The target is a phage head-tail adapter protein from Lactococcus, and the sequence shown may be only one domain of it.

Target: MSVINLLETIAPDVKVVFKDKQNKTIIKWKQGFDTKILDPTFKFKKILTLDPERADYITVIVGD

Starting binder, a nanobody, numbered sequentially along the chain: QVQLQESGGGLVQAGDSLRLSCAASGRTSRIRIMGWFRQAPGKEREFVAASVWRNFYADSVKGRFTISRNNAKNTVYLQMNSLKPEDTAVYYCVALSQNVDDDDDDWSIEEYWGQGTQVTVSS

Computed backbone of the complex, before any changes:
């Protein structure tokens, strides 16, 4: 599953924490961010792992 | 709260190289992403490159442009090789800041833009 597929299917109030393969937080994301640089960097990246560790956000590990 | 200052633009011939720099000052400890956009006359701004956990490039510059980042200096660089007239644009430095502490309930994000530096490539 790619990041663009995930972003298209999650509910409007769901939050996402993106982490690298070393489990270091890259960015915390939620619907409604109005930024220009996130689209070309995150939308098309391969998702390695989904980890529903909390009720209020999803943790996503991104690949290279 | 973050100021970005670009430098290194100018007028060059097709085939030449230029190196752009962008220094961040102010509250820089929360900067997560730095990168470059450009805007040619009469066109919308377009993505060029970004430094995140890895480097990202627009297809039009891949193989010719290289982004690098010095986190200790809060500075990002864009090495532009094999320049073409189509690369003529104002180049903007962009930084995105956020507190990513897992215990912090503040999910605010801020995107900062420099004033831009002109790159002109004559044929």
């Amino acid at each position: 599953m790619s990041v663009i597929n995930l972003l298209e299917t999650i509910a409007p109030d769901v939050k996402v924490v993106f982490k690298d393969k070393q489990n270091k937080t890259i960015i915390k994301w939620k619907q409604g961010f109005d930024t220009k640089i996130l689209d070309p960097t995150f939308k098309f990246k391969k998702i390695l792992t989904l980890d529903p560790e909390r009720a209020d956000y999803i943790t996503v590990i991104v690949g290279d | 709260q973050v100021q970005l200052q670009e430098s290194g633009g100018g007028l060059v011939q097709a085939g030449d190289s230029l190196r752009l720099s962008c220094a961040a000052s102010g509250r820089t400890s929360r900067i997560r992403i730095m990168g470059w956009f450009r805007q040619a006359p009469g066109k919308e701004r377009e993505f060029v490159a970004a430094s995140v956990w890895r480097n990202f490039y627009a297809d039009s510059v891949k193989g010719r442009f290289t982004i690098s980042r010095n986190n200790a200096k809060n500075t990002v660089y864009l090495q532009m090789n094999s320049l073409k007239p189509e690369d003529t644009a104002v180049y903007y430095c962009v930084a995105l800041s956020q507190n990513v502490d897992d215990d912090d309930d503040d999910w605010s994000i801020e995107e900062y833009w420099g004033q831009g530096t002109q790159v002109t490539v004559s044929s």

The effect of each sequence change was inferred from a structure prediction model's own assessment of the interface, so structures and outcomes alike are computed, not measured.

Step 1 made two replacements in CDR3, Leu96His and Gln98Met. In terms of binding, the pair was predicted to be a large step backward from the incumbent, here the starting design, which was kept. Leu96 had lain against the target's Ile27, Thr35, Ile37 and Leu38, while the Gln98 side chain hydrogen-bonded to the backbone of Lys28. The model could not place the new side chains reliably. A likely reason is polarity: His is a poorer match for a greasy patch, and Met cannot replace the hydrogen bond.

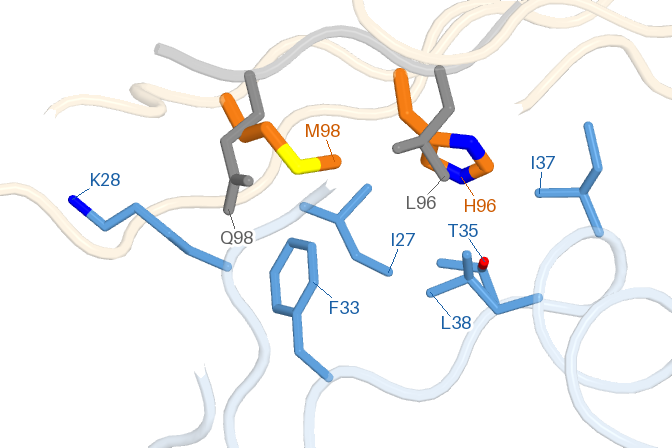
Leu96His and Gln98Met, with the old side chains in gray, the new ones in orange and the target's Ile27, Lys28, Phe33, Thr35, Ile37 and Leu38 in blue. Dashes in these pictures mark polar contacts in a single prediction; the discussion ignores those that don't recur across predictions.

Step 2 made two replacements in CDR2, Val52Ser and Phe56Asn. Grafting them onto the incumbent plainly improved its predicted grip on the target, and the double variant became the new incumbent. Val52 had touched Thr41, and Phe56 had covered Thr41 and Lys45. Afterwards Ser52 made only slight contact with Ile26 and Thr41, while Asn56 hydrogen-bonded to Lys45. Polar Asn probably suits this charged, exposed edge better than Phe, though the two changes were not separated.

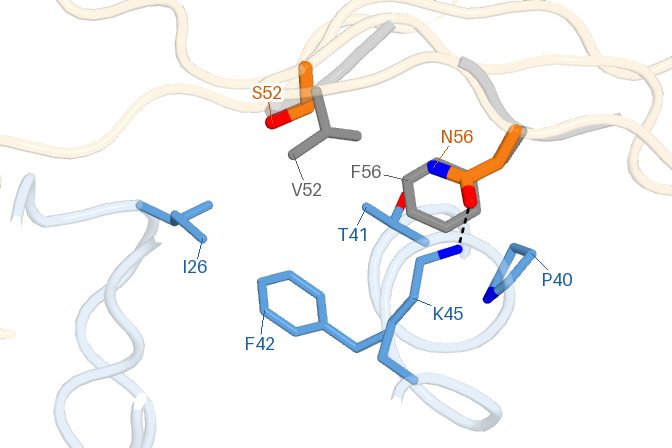
Phe56Asn and Val52Ser, shown with the target's Ile26, Pro40, Thr41, Phe42 and Lys45.

Step 3 combined Gln98Glu and Asp102Ser, both in CDR3. Relative to the incumbent, the pair made the predicted interaction much weaker, so neither was carried forward. Gln98 had held the Lys28 backbone and touched Ile27; Asp102 had hydrogen-bonded to Thr25. With no reliable placement for the variant, its new contacts are unknown. Ser does lack the negative charge of Asp, which may matter beside a lysine-rich surface.

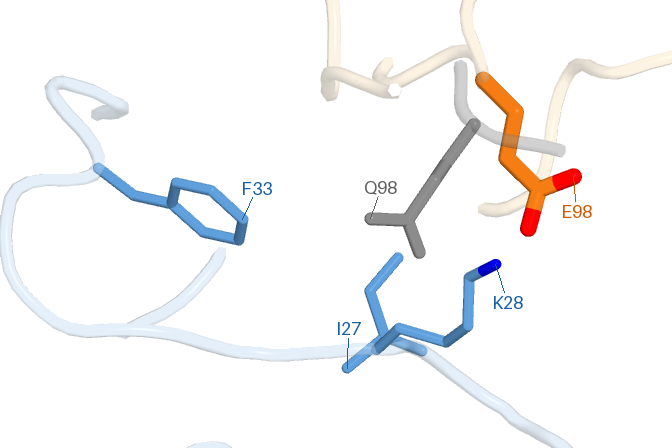
Gln98Glu laid onto the earlier design's pose, with the target's Ile27, Lys28 and Phe33.

Step 4 joined Ile33Glu in CDR1 to Asp102Ala in CDR3. The variant was predicted to bind far less strongly, and the incumbent stayed. Ile33 had rested on Ile37 and Thr41. Glu33 instead reached the backbone of Leu38 and Asp39 with hydrogen bonds, while Ala102 gave up the bond to Thr25 and only grazed Tyr57. New hydrogen bonds did not rescue the design, perhaps because a charged side chain had displaced a greasy one beside Ile37.

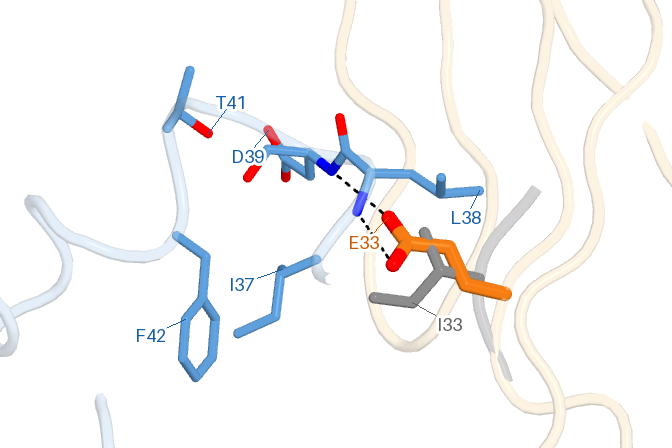
Ile33Glu, shown with the target's Ile37, Leu38, Asp39, Thr41 and Phe42.

Step 5 changed the binder by Ala50Tyr in CDR2 and Asp102Thr in CDR3. What followed for predicted binding was severe impairment, and the incumbent was retained. Ala50 is small and had sat against Ile37; Asp102 again supplied the bond to Thr25. The model found no dependable arrangement for the new pair. Tyr is much larger than Ala, so crowding near Ile37 is a plausible cause.

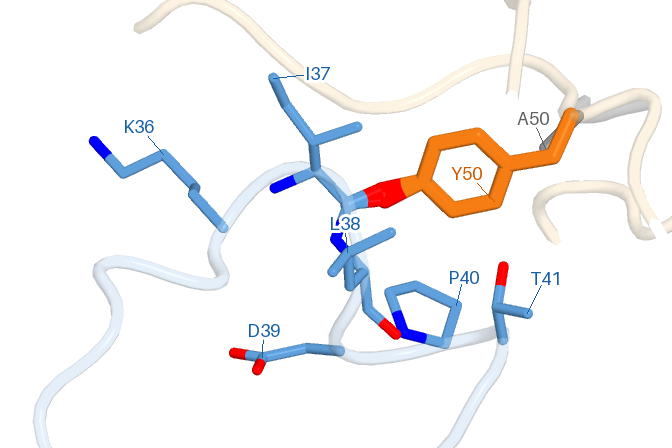
Ala50Tyr, shown with the target's Lys36, Ile37, Leu38, Asp39, Pro40 and Thr41.

Step 6 tried Asn56Ser in CDR2 with Asp104Asn in CDR3. In terms of binding, this was predicted to be a large step backward from the incumbent, which stood. Ser56 lost the hydrogen bond to Lys45 and merely brushed Pro40, Thr41 and Lys45. Residue 104 lost its backbone hydrogen bond to Lys28. Neighboring Asp102 and Asp105 gained salt bridges with Lys28 and Lys15, yet contacts from Arg32, Leu96 and Gln98 to Ile27 disappeared. The shorter Ser may simply reach Lys45 less well.

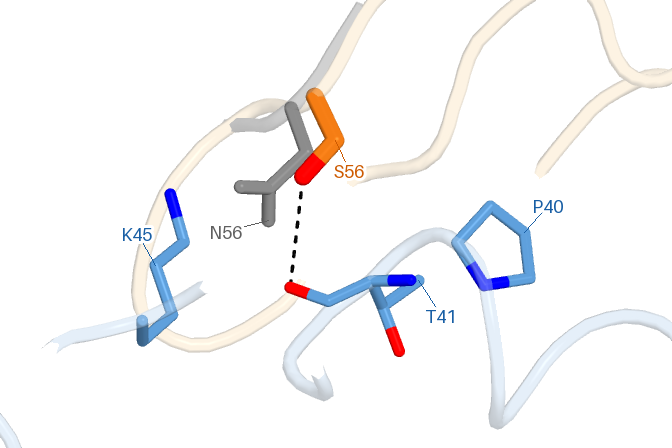
Asn56Ser, shown with the target's Pro40, Thr41 and Lys45.

Step 7 paired Arg32Lys in CDR1 with Trp107Phe in CDR3. Grafting both onto the incumbent plainly loosened its predicted grip, so the incumbent was unchanged. Arg32 had used its side chain to hydrogen-bond to the backbone of Thr25 and Ile26; Lys32 barely met Ile26 and Ile27. Trp107 had spanned Lys15, Val16, Val17, Lys28, Trp29, Lys30 and Tyr57. Phe107 kept only part of that surface, losing Val16, Val17 and Tyr57, as might be expected of a smaller aromatic ring.

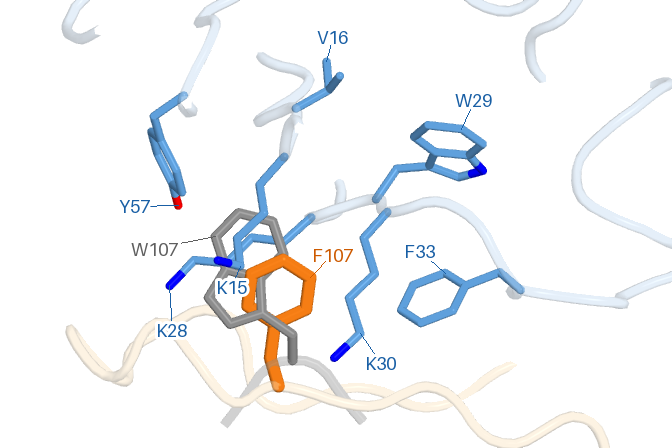
Trp107Phe, shown with the target's Lys15, Val16, Lys28, Trp29, Lys30, Phe33 and Tyr57.

Step 8 brought together Trp53Tyr in CDR2 and Gln98Thr in CDR3. Relative to the incumbent, the modelled interaction was much weaker, and both replacements were dropped. Trp53 had covered Asp20, Ile26, Thr41, Phe42, Lys45 and Val62, while Gln98 bonded to the Lys28 backbone. The variant's pose was too uncertain to show what replaced these contacts. Both new side chains are smaller, which may have left part of the surface uncovered.

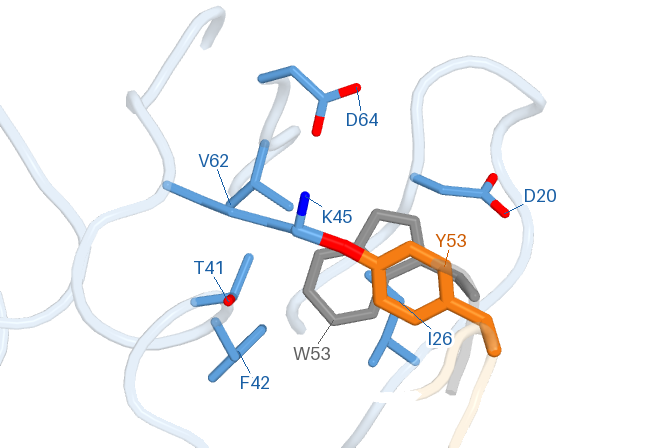
Trp53Tyr, shown with the target's Asp20, Ile26, Thr41, Phe42, Lys45, Val62 and Asp64.

Step 9 tested Asn56Gly in CDR2 and Asp102His in CDR3. The variant was predicted to bind far less strongly, leaving the incumbent in place. Gly56 had no lasting contact where Asn56 had bonded to Lys45, and His102 just reached Lys28 instead of bonding to Thr25. Ile33 and Trp53 also lost contact with Thr41. Gly has no side chain to offer Lys45, a likely part of the cost.

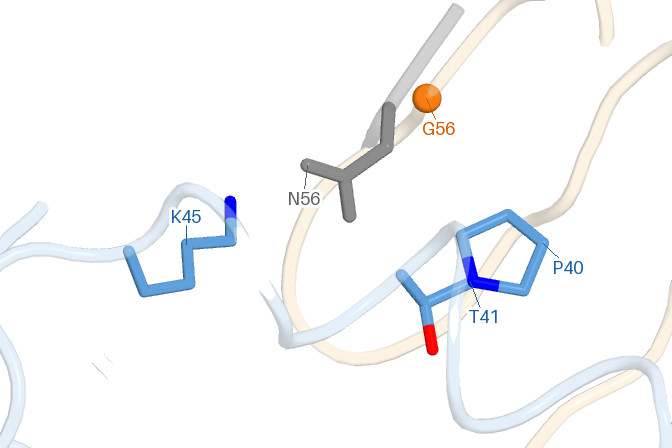
Asn56Gly, shown with the target's Pro40, Thr41 and Lys45.

Step 10 made Met34Phe in CDR1 and Trp53Ile in CDR2. What followed for predicted binding was plain impairment, and the incumbent held. Residue 34 only skimmed Ile37 both before and after. Ile53 still touched Asp20, Ile26 and Lys45 but gave up Thr41, Phe42 and Val62. The visible loss is therefore at position 53, where Ile is smaller than Trp, although the pair was not tested separately.

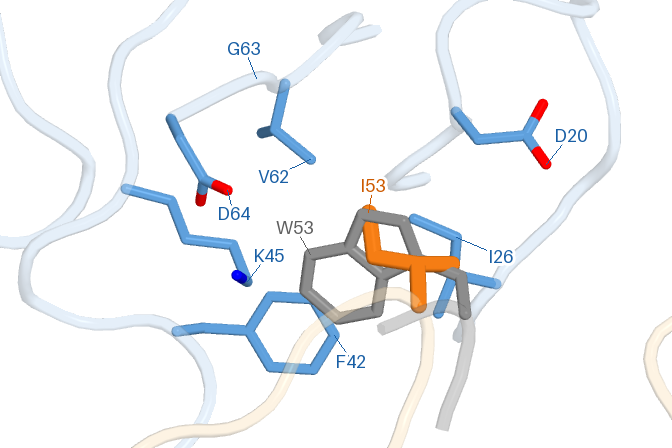
Trp53Ile, shown with the target's Asp20, Ile26, Phe42, Lys45, Val62, Gly63 and Asp64.

Step 11 combined Asn99Tyr and Glu111Arg in CDR3. In terms of binding, the pair was predicted to fall far behind the incumbent, which was kept. Asn99 had made a backbone hydrogen bond to Lys28. Glu111 had rested on Thr35 and Lys36, its side chain bonding to the backbone of Lys36 and Ile37. No trustworthy pose emerged. Arg places a positive charge near Lys36, a probable source of repulsion.

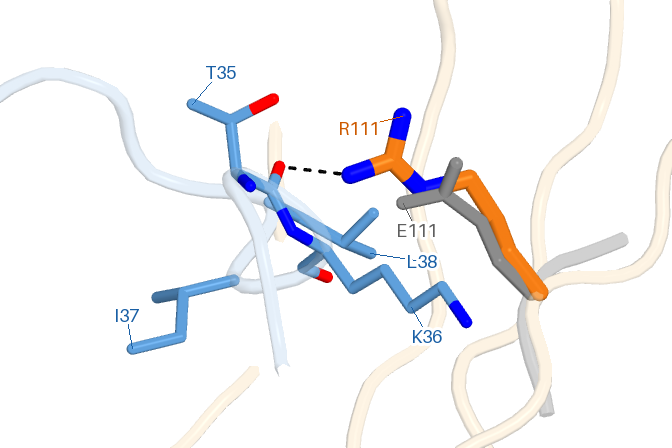
Glu111Arg, shown with the target's Thr35, Lys36, Ile37 and Leu38.

Step 12 used Val94Ile and Asn99Met, again in CDR3. Grafting them onto the incumbent greatly loosened its predicted grip, so neither was adopted. Ile94 touched Ile37 just as Val94 had. Met99 lost the backbone hydrogen bond to Lys28, and Trp107 lost contact with Lys30. These modest differences do not fully explain so large a drop.

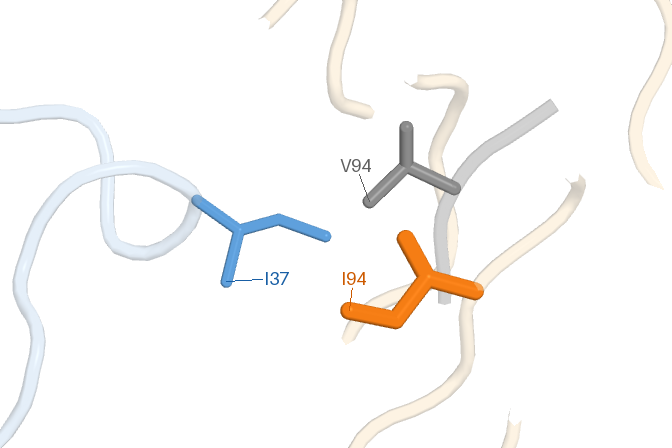
Val94Ile, shown with the target's Ile37.

Step 13 placed Asn56Phe in CDR2 alongside Ile109Pro in CDR3. Relative to the incumbent, the predicted interaction was much weaker, and the incumbent remained. Phe56 lay on Thr41 and Lys45 but lost Asn56's hydrogen bond. Pro109 kept Phe33 and exchanged Ile27 for Thr35, while backbone hydrogen bonds from Asn99 and Asp106 to Lys28 vanished. Trading a polar side chain for a greasy one beside Lys45 may have contributed.

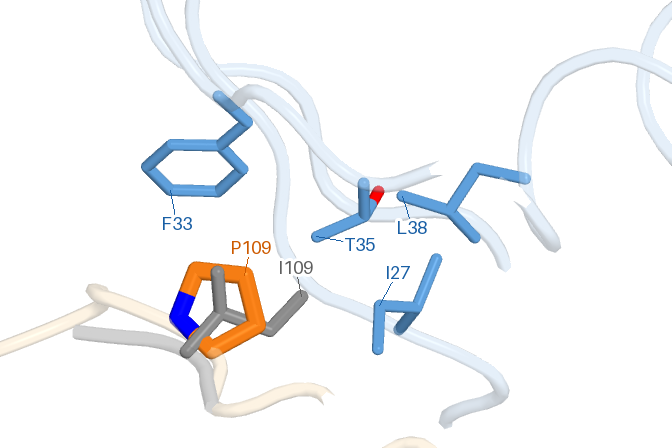
Ile109Pro, shown with the target's Ile27, Phe33, Thr35 and Leu38.

Step 14 introduced Arg54Tyr in CDR2 and Asp102Glu in CDR3. The variant was predicted to bind more strongly, by a plain margin, and became the new incumbent. Arg54 had sat near Lys45, like charge against like. Tyr54 instead lay on Thr41 and Lys45 and bonded to the Thr41 backbone. Glu102 kept the bond to Thr25 and added Val17, a hydrogen bond to Tyr57 and a salt bridge with Lys19. Asn56 shifted its hydrogen bond from Lys45 to the Pro40 backbone. Better charge matching at both sites is a reasonable inference, but their shares are unknown.

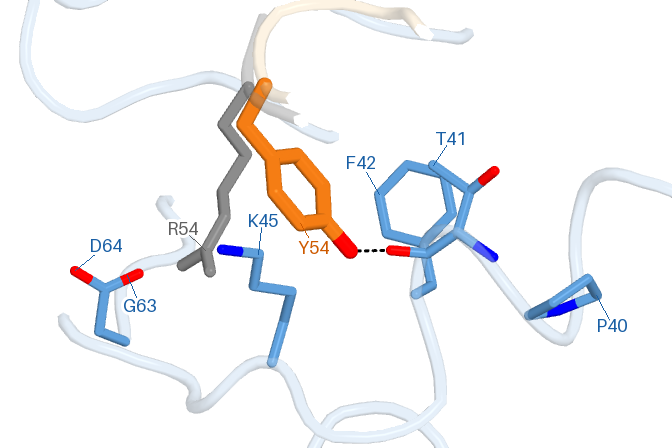
Arg54Tyr, shown with the target's Pro40, Thr41, Phe42, Lys45, Gly63 and Asp64.

Step 15 tried Leu96Phe and Asn99Tyr in CDR3 on this new incumbent. What followed for predicted binding was severe impairment, and the incumbent stayed. Phe96 kept Ile37 but lost Thr35 and Leu38. Tyr99 preserved the backbone hydrogen bond to Lys28, so that bond alone was not enough. Glu102 also lost Val17 and Thr25. The larger, aromatic Phe may fit the Leu96 site poorly.

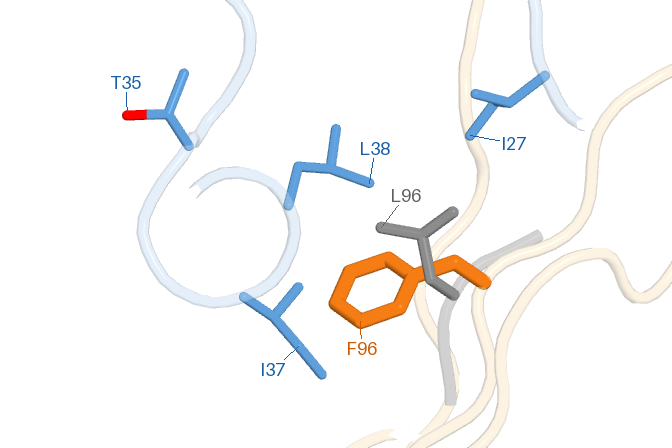
Leu96Phe, shown with the target's Ile27, Thr35, Ile37 and Leu38.

Step 16 combined Glu102Asp and Glu111Gln in CDR3. In terms of binding, this was predicted to be a large step backward from the incumbent, which was retained. Asp102 kept Lys19 and Thr25 but lost Val17 and Tyr57, consistent with its shorter side chain. Gln111 only skimmed Lys36 and Ile37, without Glu111's hydrogen bonds to their backbone. Either change could have contributed.

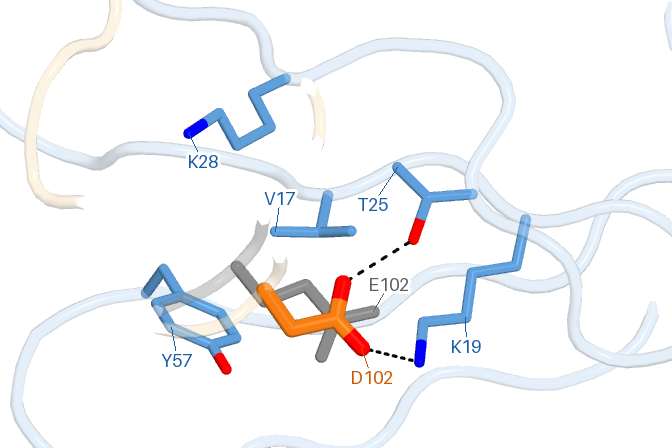
Glu102Asp, shown with the target's Val17, Lys19, Thr25, Lys28 and Tyr57.

Step 17 paired Arg32Tyr in CDR1 with Glu102Leu in CDR3. The variant was predicted to bind far less strongly, and the incumbent was kept. Tyr32 still touched Ile27 but lost Arg32's hydrogen bonds to the backbone of Thr25 and Ile26. Leu102 met Val17 and Lys28 but, being uncharged, could not keep the salt bridge with Lys19. Ile33 and Ala50 also lost Ile37.

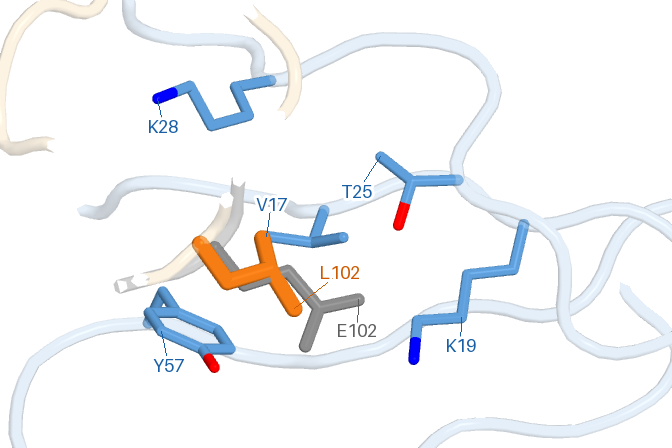
Glu102Leu, shown with the target's Val17, Lys19, Thr25, Lys28 and Tyr57.

The best design overall was therefore the incumbent from step 14, carrying Val52Ser, Arg54Tyr, Phe56Asn and Asp102Glu. It was predicted to bind far better than the start, with moderate confidence in its modelled interface.

Final binder: QVQLQESGGGLVQAGDSLRLSCAASGRTSRIRIMGWFRQAPGKEREFVAASSWYNNYADSVKGRFTISRNNAKNTVYLQMNSLKPEDTAVYYCVALSQNVDEDDDDWSIEEYWGQGTQVTVSS

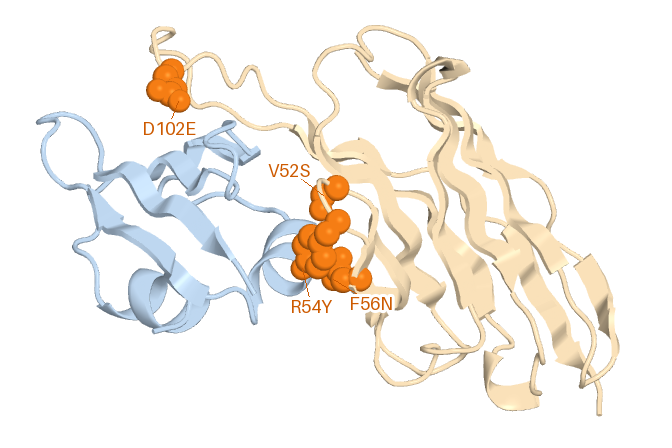
The whole final complex, with the target in pale blue, the binder in pale orange and the side chains that differ from the start as orange spheres.

For this target, the predictions favor a greasy center flanked by well-matched polar and charged groups. Around Ile37, they favor keeping Ile33, small Ala50 and Leu96; Glu33, Tyr50, and His or Phe at 96 all appeared in weaker variants. Broad Trp side chains at 53 and 107 seem valuable, since each smaller substitute came with a loss.

Along the target's Thr25 to Lys28 stretch, the predictions favor Arg32 and Gln98, whose side chains bond to the target's backbone. Every substitute tried at either position accompanied a decline. At 102, near Lys19, a negative side chain looks best, with Glu favored over the shorter Asp. At 111, Glu is favored over Arg or Gln beside Lys36.

Near Lys45, the favored choices are Tyr54 over Arg, and Asn56 over Phe, Ser or Gly. The things to avoid are positive charge facing the target's lysines, charge pushed against Ile37, and trimmed aromatic side chains. Nearly all these lessons come from paired replacements, so they are leads for single-change tests, not settled rules; whether any of these designs really binds remains unknown.